Q: A lysine on one strand of the target stands out beside a largely hydrophobic helical surface. What proteins meet there?

A: The target is the phosphatase-like domain of a beta-lactamase hydrolase-like protein from Nostocales, and the binder is a nanobody. All structures and effects on binding here are computed, presumably reasonable guesses rather than measurements.

Q: The target sequence is MHTIKKINNDLSICGQIDPEELKQLADEGYKSVLNLRSPDEQGFQDSEELDIQLLGLQYAHLPTKITEINPQIALQIFQKITELPKPTLIHCDSAVRAIAMVLMYIATKQGMCLEEAFKQAENLGLLENFVNVKS

The starting nanobody is QVQLQESGGGLVQAGGSLRLSCTYSGQSSNFNITGWFRQAPGKERETVATIIDDDEFTQYADAVKGRFTISRDNAKDTVYLEMNSLKPEDTAVYYCASLTVYGNPLRYLNWGQGTQVTVSS

This is the structural model for those sequences.
Amino acid sequence: MHTIKKINNDLSICGQIDPEELKQLADEGYKSVLNLRSPDEQGFQDSEELDIQLLGLQYAHLPTKITEINPQIALQIFQKITELPKPTLIHCDSAVRAIAMVLMYIATKQGMCLEEAFKQAENLGLLENFVNVKS
Amino acid sequence: QVQLQESGGGLVQAGGSLRLSCTYSGQSSNFNITGWFRQAPGKERETVATIIDDDEFTQYADAVKGRFTISRDNAKDTVYLEMNSLKPEDTAVYYCASLTVYGNPLRYLNWGQGTQVTVSS
């Protein structure tokens, strides 16, 4: 079971959700899911959109490679986060893209300019292309 | 304010091992992002490894994958970088840095002072 991390009352993040655990999202009161994975990633779950919609949740899919994230793409993701009914779960493969986008979103909403938000996220390595190892 | 202190650096022969420690003081948090970084002379600082909250979410640079392991011991407020099969190109000052989701999450970046790792051939 992937660990869901609640960032605030509106936003949570996780890695790839196992199909048998999708029902838990509805039980925990989530209203929407934003998937950042590209369909060509190994382990992409083709049935996820349908499964989530059958649970009565809104689903959005913005395929985003971490090496392609730039200010324009970040603003598109931020706009989608703003639009989706809350609470929203944002996920990718290992949660790192999701964490980066959610932290930058919150920081910019609190007054940090987008350039500074990118600089800080890059300083922590959240915007670099890494191979994640689960143990 | 969180303060970070790195330790465990030193001189080691190629193929050797070192364990770096990054100890926190001044703050407790339920959600933390900690990274190990390095900077060799004349080069830009680069990310080595990150750990997000616990060891379930770890990332590694390609150059260290399979050789380095990042881990966290919450009881000791410490993040470790276990470095094995060291190479001369791993020679650098190693830094840790942390972020907590306390207040503005990106505003509380904290950096340690650095610890030198030197790998001789």

Numbering is sequential along each chain, not by an antibody scheme. Each candidate mutates the template, the best nanobody so far. What does Q59R/P105R do?

A: It gives a far better predicted binder and becomes the template. In CDR2, Arg59 keeps glutamine's packing on target Val96 and Phe130 and adds hydrogen bonds to the backbone of that chain's Gly125 and Glu128. Arginine's long stem and hydrogen-donating tip plausibly suit this loop. In CDR3, Arg105 gives up proline's contacts with target Leu103 and Ile106 and only grazes Gln110. The two mutations' shares cannot be separated.

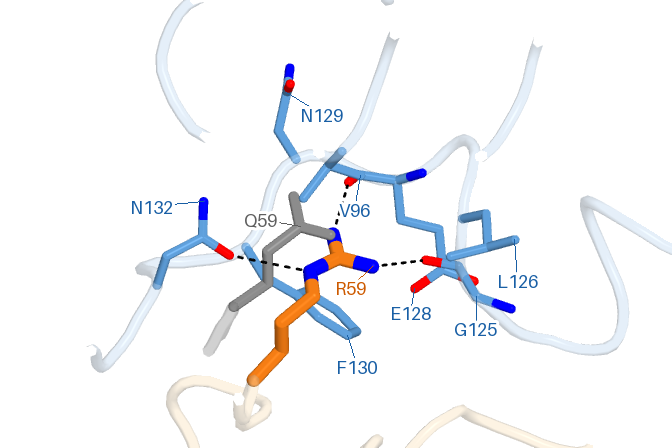
Q59R, with the old side chain gray, the new one orange, and target residues including Gly125, Glu128 and Phe130 blue. Each close-up shows one of several predicted models, with close polar atoms joined by dashes; the text follows the consensus of the predictions, so the two can differ.

Q: What about F31K/R59S?

A: This is a far poorer predicted binder, with no reliable pose. In the template, Phe31 of CDR1 rests on target Lys5, Ile7 and Leu103. Lysine would bring positive charge to that mostly greasy patch, and serine is probably too short to replace Arg59.

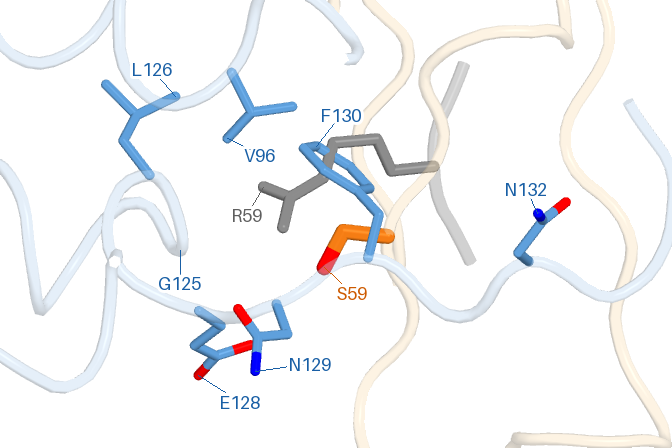
R59S near target Val96, Gly125, Glu128 and Phe130.

Q: And R59Q/T100D?

A: The predicted binder is poorer. Gln59 still packs on target Val96 and Phe130 but loses the backbone hydrogen bonds. CDR3 position 100 has no lasting contact either way, which points toward arginine's loss, though the added charge could matter.

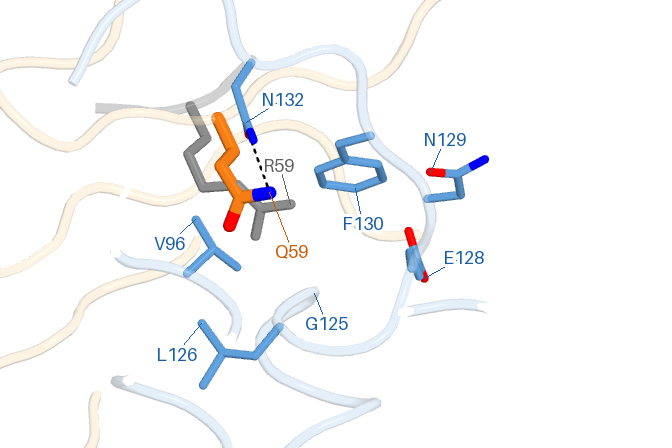
R59Q beside target Val96, Gly125, Glu128 and Phe130.

Q: How does D53F/D55N fare in CDR2?

A: It makes a poorer predicted binder. Phe53 extends aspartate's contact with target Lys5 to Ile13 and Ile99, while position 55 stays unengaged. Removing negative charge near the lysine may cost more than the packing returns.

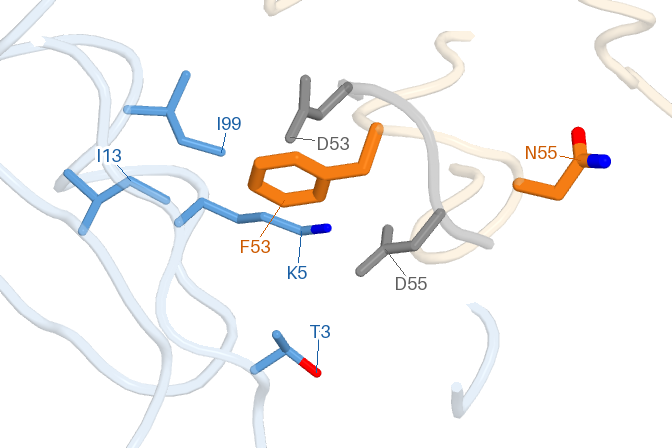
D53F/D55N with target Thr3, Lys5, Ile13 and Ile99.

Q: What comes of F31R/R105A?

A: A far poorer predicted binder, which cannot be docked with confidence. Arg105 was only brushing the target, so suspicion falls on replacing the binder's well-packed Phe31 with a cation near target Lys5.

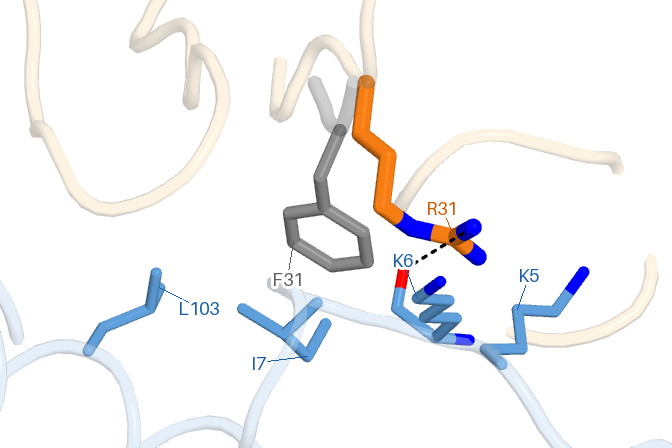
F31R beside target Lys5, Ile7 and Leu103.

Q: Does D55E/T58E change anything?

A: It is about as good a predicted binder, and the template stays. Glu55 remains out of contact. Where threonine grazed the target, Glu58 hydrogen-bonds to its Val133, but backbone to backbone, which needs no particular side chain.

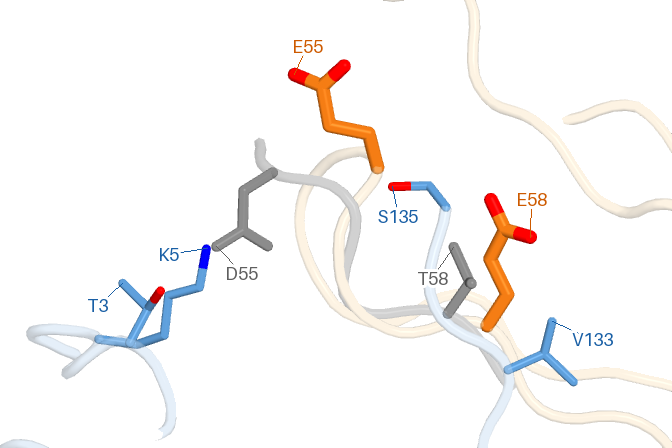
D55E/T58E with target Thr3, Lys5, Val133 and Ser135.

Q: What happens with F57V/Y108L?

A: The result is a poorer predicted binder. In CDR2, Phe57 lay against target Ser94, Ala95 and Ile99, and valine holds none of them. In CDR3, Leu108 keeps tyrosine's contact with target Gln120 but loses Leu124. Both smaller side chains seem to leave surface uncovered.

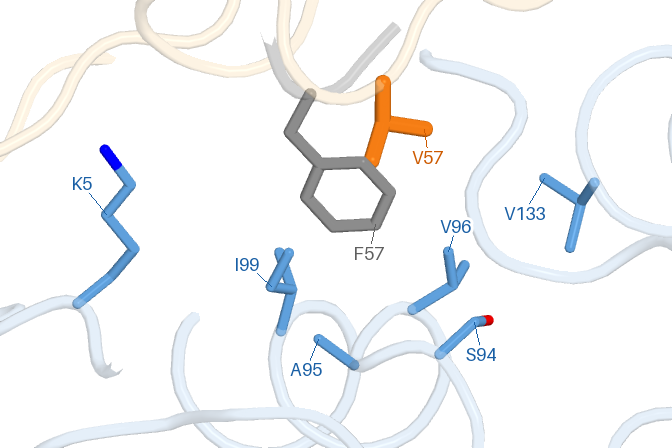
F57V near target Ser94, Ala95 and Ile99.

Q: And D55S/G103K?

A: That candidate is a poorer predicted binder. Position 55 makes no steady contact before or after, and CDR3's Lys103 loses glycine's faint touch on target Asn8. The contacts leave the drop unexplained.

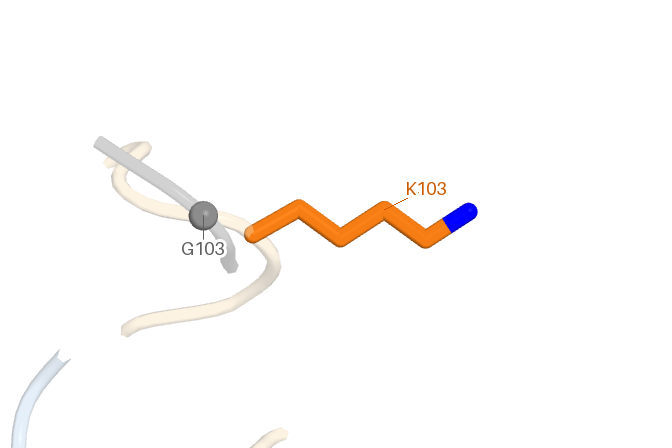
G103K, with no target residue near enough to draw.

Q: Where does N30P/V101Y land?

A: As a predicted binder it roughly matches the template, which stays. Pro30 drops a marginal CDR1 contact. In CDR3, Tyr101 exchanges valine's packing on target Ile7 for a hydrogen bond to its backbone, while the binder's Asn104 loses one to target Asn8. Gains and losses may cancel.

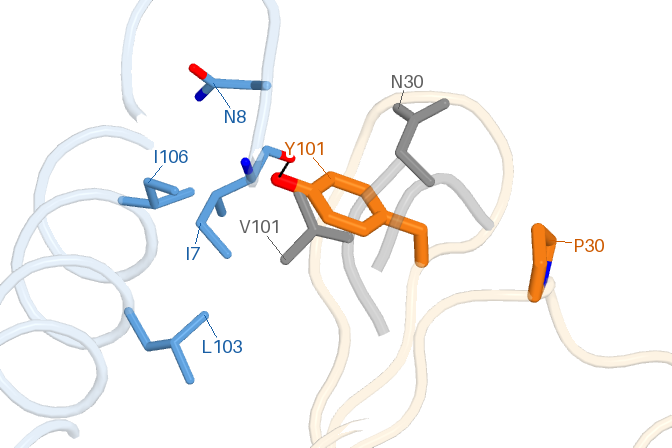
N30P/V101Y with target Ile7, Asn8, Leu103 and Ile106.

Q: What of N30Y/T58I/L99V?

A: It is a better predicted binder, and all three mutations carry forward. Tyr30 and Ile58 have no steady contacts, where their predecessors had faint ones. In CDR3, Val99 keeps target Leu124 but releases Leu103, and the binder's Tyr108 gains target Met112. With other contacts also lost, including Arg59's bond to target Glu128, the reason for the gain is unclear.

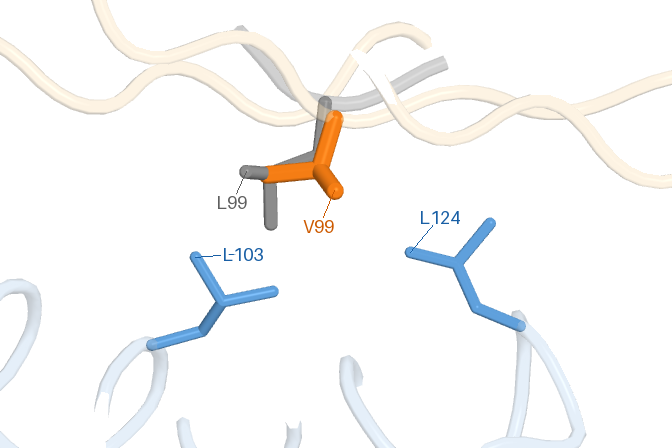
L99V beside target Leu103 and Leu124.

Q: How about R59N/Y108F?

A: The pair yields a poorer predicted binder. Asn59 retains target Phe130 but not Val96, and Phe108 retains target Met112 and Gln120 but not Leu124. Each replacement is shorter, so lost reach may be the cause.

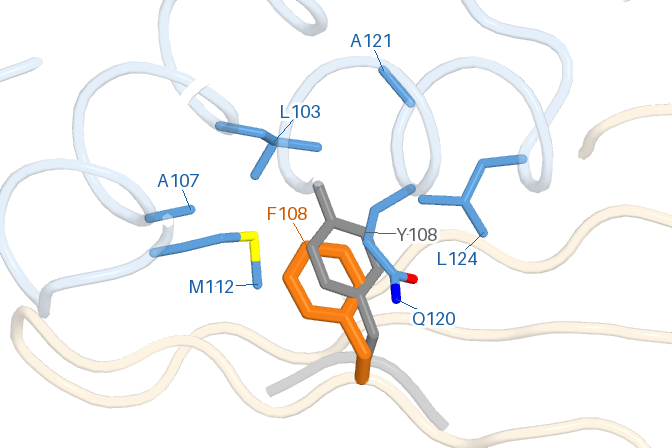
Y108F near target Met112, Gln120 and Leu124.

Q: And F31G/E56Q?

A: This predicted binder is far poorer. Gly31 loses the ring's packing on target Ile7 and merely skims Lys5. In CDR2, Gln56 firms up a faint contact with target Thr3 but sheds a negative charge. Since glycine brings no charge, the missing ring itself probably matters at 31.

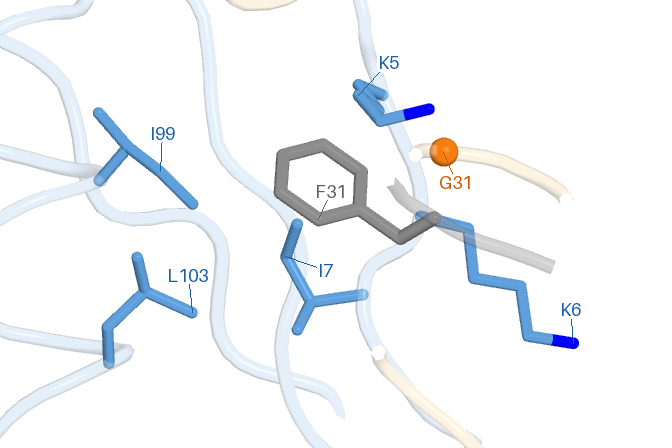
F31G beside target Lys5, Ile7 and Leu103.

Q: What does R59K/V99P/R105L give?

A: A far poorer predicted binder, in a shifted pose. Lys59 hydrogen-bonds to the backbone of target Gly125 and Glu128 and keeps Phe130, but loses Val96. Pro99 adds target Leu103 to Leu124, and Leu105 grazes target Gln110 as arginine did. Proline might distort the base of CDR3, but no single cause is isolated.

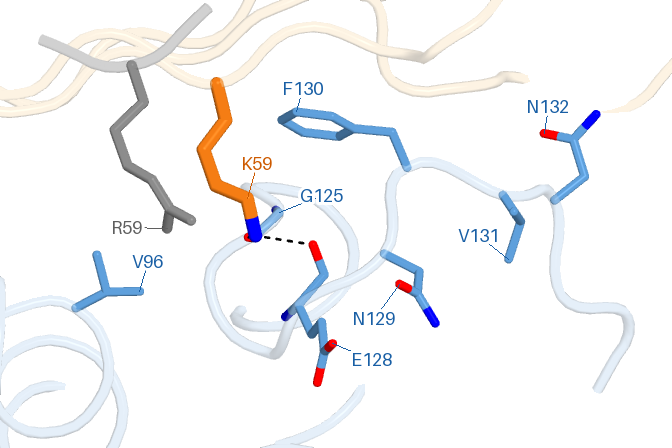
R59K with target Val96, Gly125, Glu128 and Phe130.

Q: How does E56D/Y108W compare?

A: It comes out a poorer predicted binder. Asp56 turns a faint contact into a salt bridge with target Lys5, and Trp108 covers target Met112, Gln120 and Leu124 just as tyrosine did. Nothing in these contacts accounts for the decline.

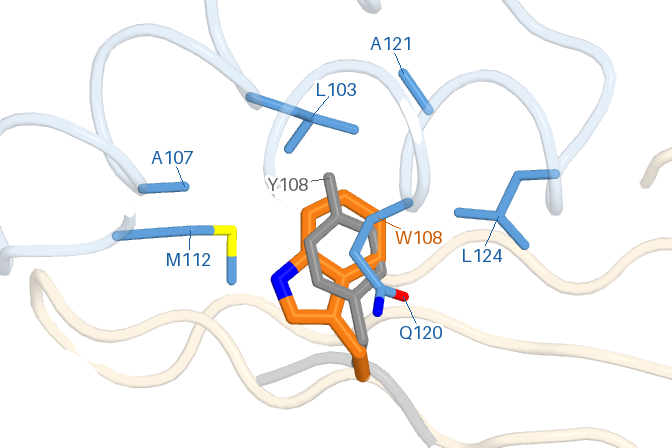
Y108W against target Met112, Gln120 and Leu124.

Q: And I52D/L109S?

A: This candidate is a better predicted binder and takes over as template. In CDR2, Asp52 trades isoleucine's packing on target Ile99 for a salt bridge with Lys5, and the binder's Phe31 regains target Lys5 and Leu103. CDR3 position 109 has no stable contact either way. The charge pairing is a plausible cause, though serine may contribute.

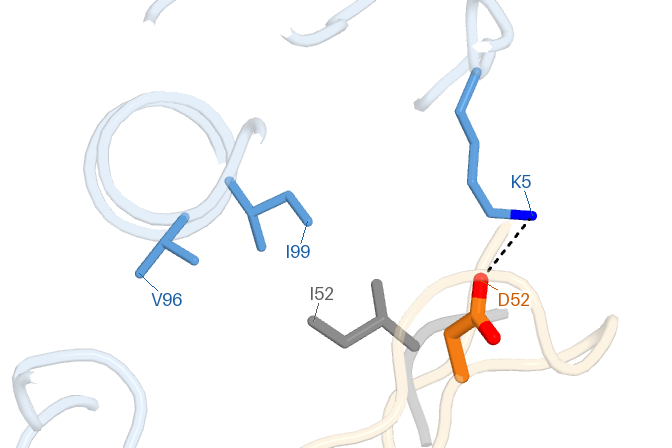
I52D near target Lys5, Val96 and Ile99.

Q: What follows from Y30N/R59F?

A: A poorer predicted binder. Asn30 loses only glancing contacts. Phe59 packs on target Val96, Phe130 and Asn132, but its ring cannot donate arginine's hydrogen bonds to that chain's Gly125 and Glu128. Bulk alone seems insufficient here.

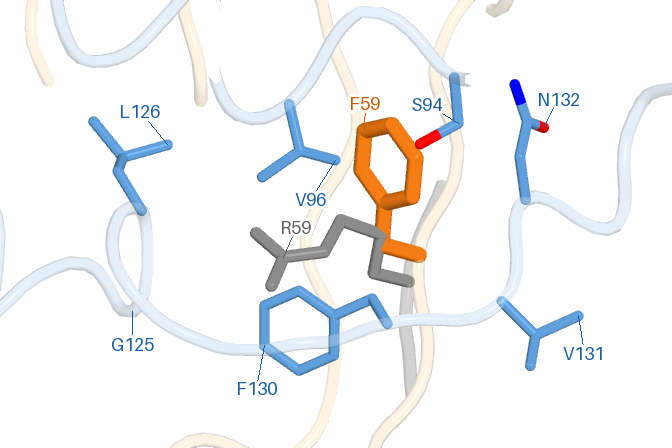
R59F beside target Val96, Gly125, Phe130 and Asn132.

Q: What about Y30M/I58T/L106R?

A: The predicted binder is far poorer, and its placement is uncertain. In the template, Tyr30 is peripheral, Ile58 now packs on target Val133 and bonds along that stretch of backbone, and CDR3's Leu106 sits on target Leu103 and Ile106. Arginine against that hydrophobic helix is the likeliest problem, although the other mutations may add to it.

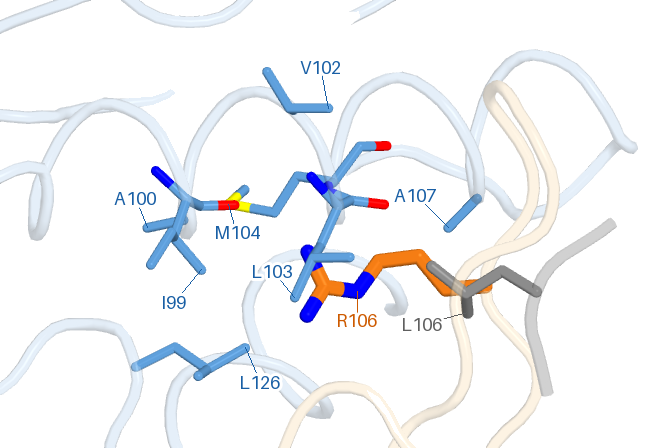
L106R laid onto the template's pose, near target Ile99, Leu103 and Ala107.

Q: And F31M/T50K?

A: It is a far poorer predicted binder, without a dependable pose. Methionine is hydrophobic but lacks Phe31's flat ring over target Lys5, Ile7 and Leu103. CDR2's Thr50 only skims target Leu124, and a long, charged lysine may not fit there. Either could be responsible.

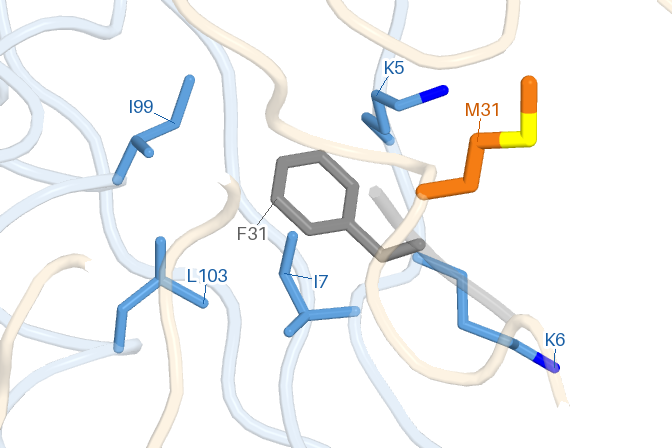
F31M laid onto the template's pose, near target Lys5, Ile7 and Leu103.

Q: Which design is best overall?

A: The template carrying N30Y/I52D/T58I/Q59R/L99V/P105R/L109S is a far better predicted binder than the start, with a confidently modelled interface. Its sequence is QVQLQESGGGLVQAGGSLRLSCTYSGQSSYFNITGWFRQAPGKERETVATIDDDDEFIRYADAVKGRFTISRDNAKDTVYLEMNSLKPEDTAVYYCASVTVYGNRLRYSNWGQGTQVTVSS

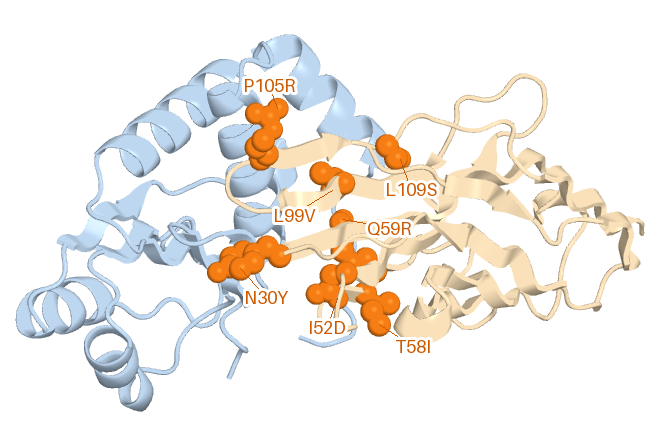
The final complex, with the target pale blue, the binder pale orange and side chains that differ from the start as orange spheres.

Q: What does this target want from a binder?

A: Mutations always come in groups here, so each preference is an inference. The predictions favor Phe31 over target Lys5, Ile7 and Leu103, with the binder's Asp52, Asp53 and Asp54 forming salt bridges to that lysine. They favor Arg59, which both packs on target Phe130 and hydrogen-bonds to the Gly125 and Glu128 backbone. On the target's helices, they favor aromatic Phe57 against Val96 and Ile99, hydrophobic Leu106 against Leu103 and Ile106, and Tyr108 across Met112, Gln120 and Leu124. Binder position 58 bonds through its backbone and appears more tolerant.

They argue against positive charge at binder positions 31, 50 and 106, removing acids near target Lys5, shrinking Phe57, and any of the tried replacements for the binder's Phe31, Arg59 or Tyr108, even similar ones.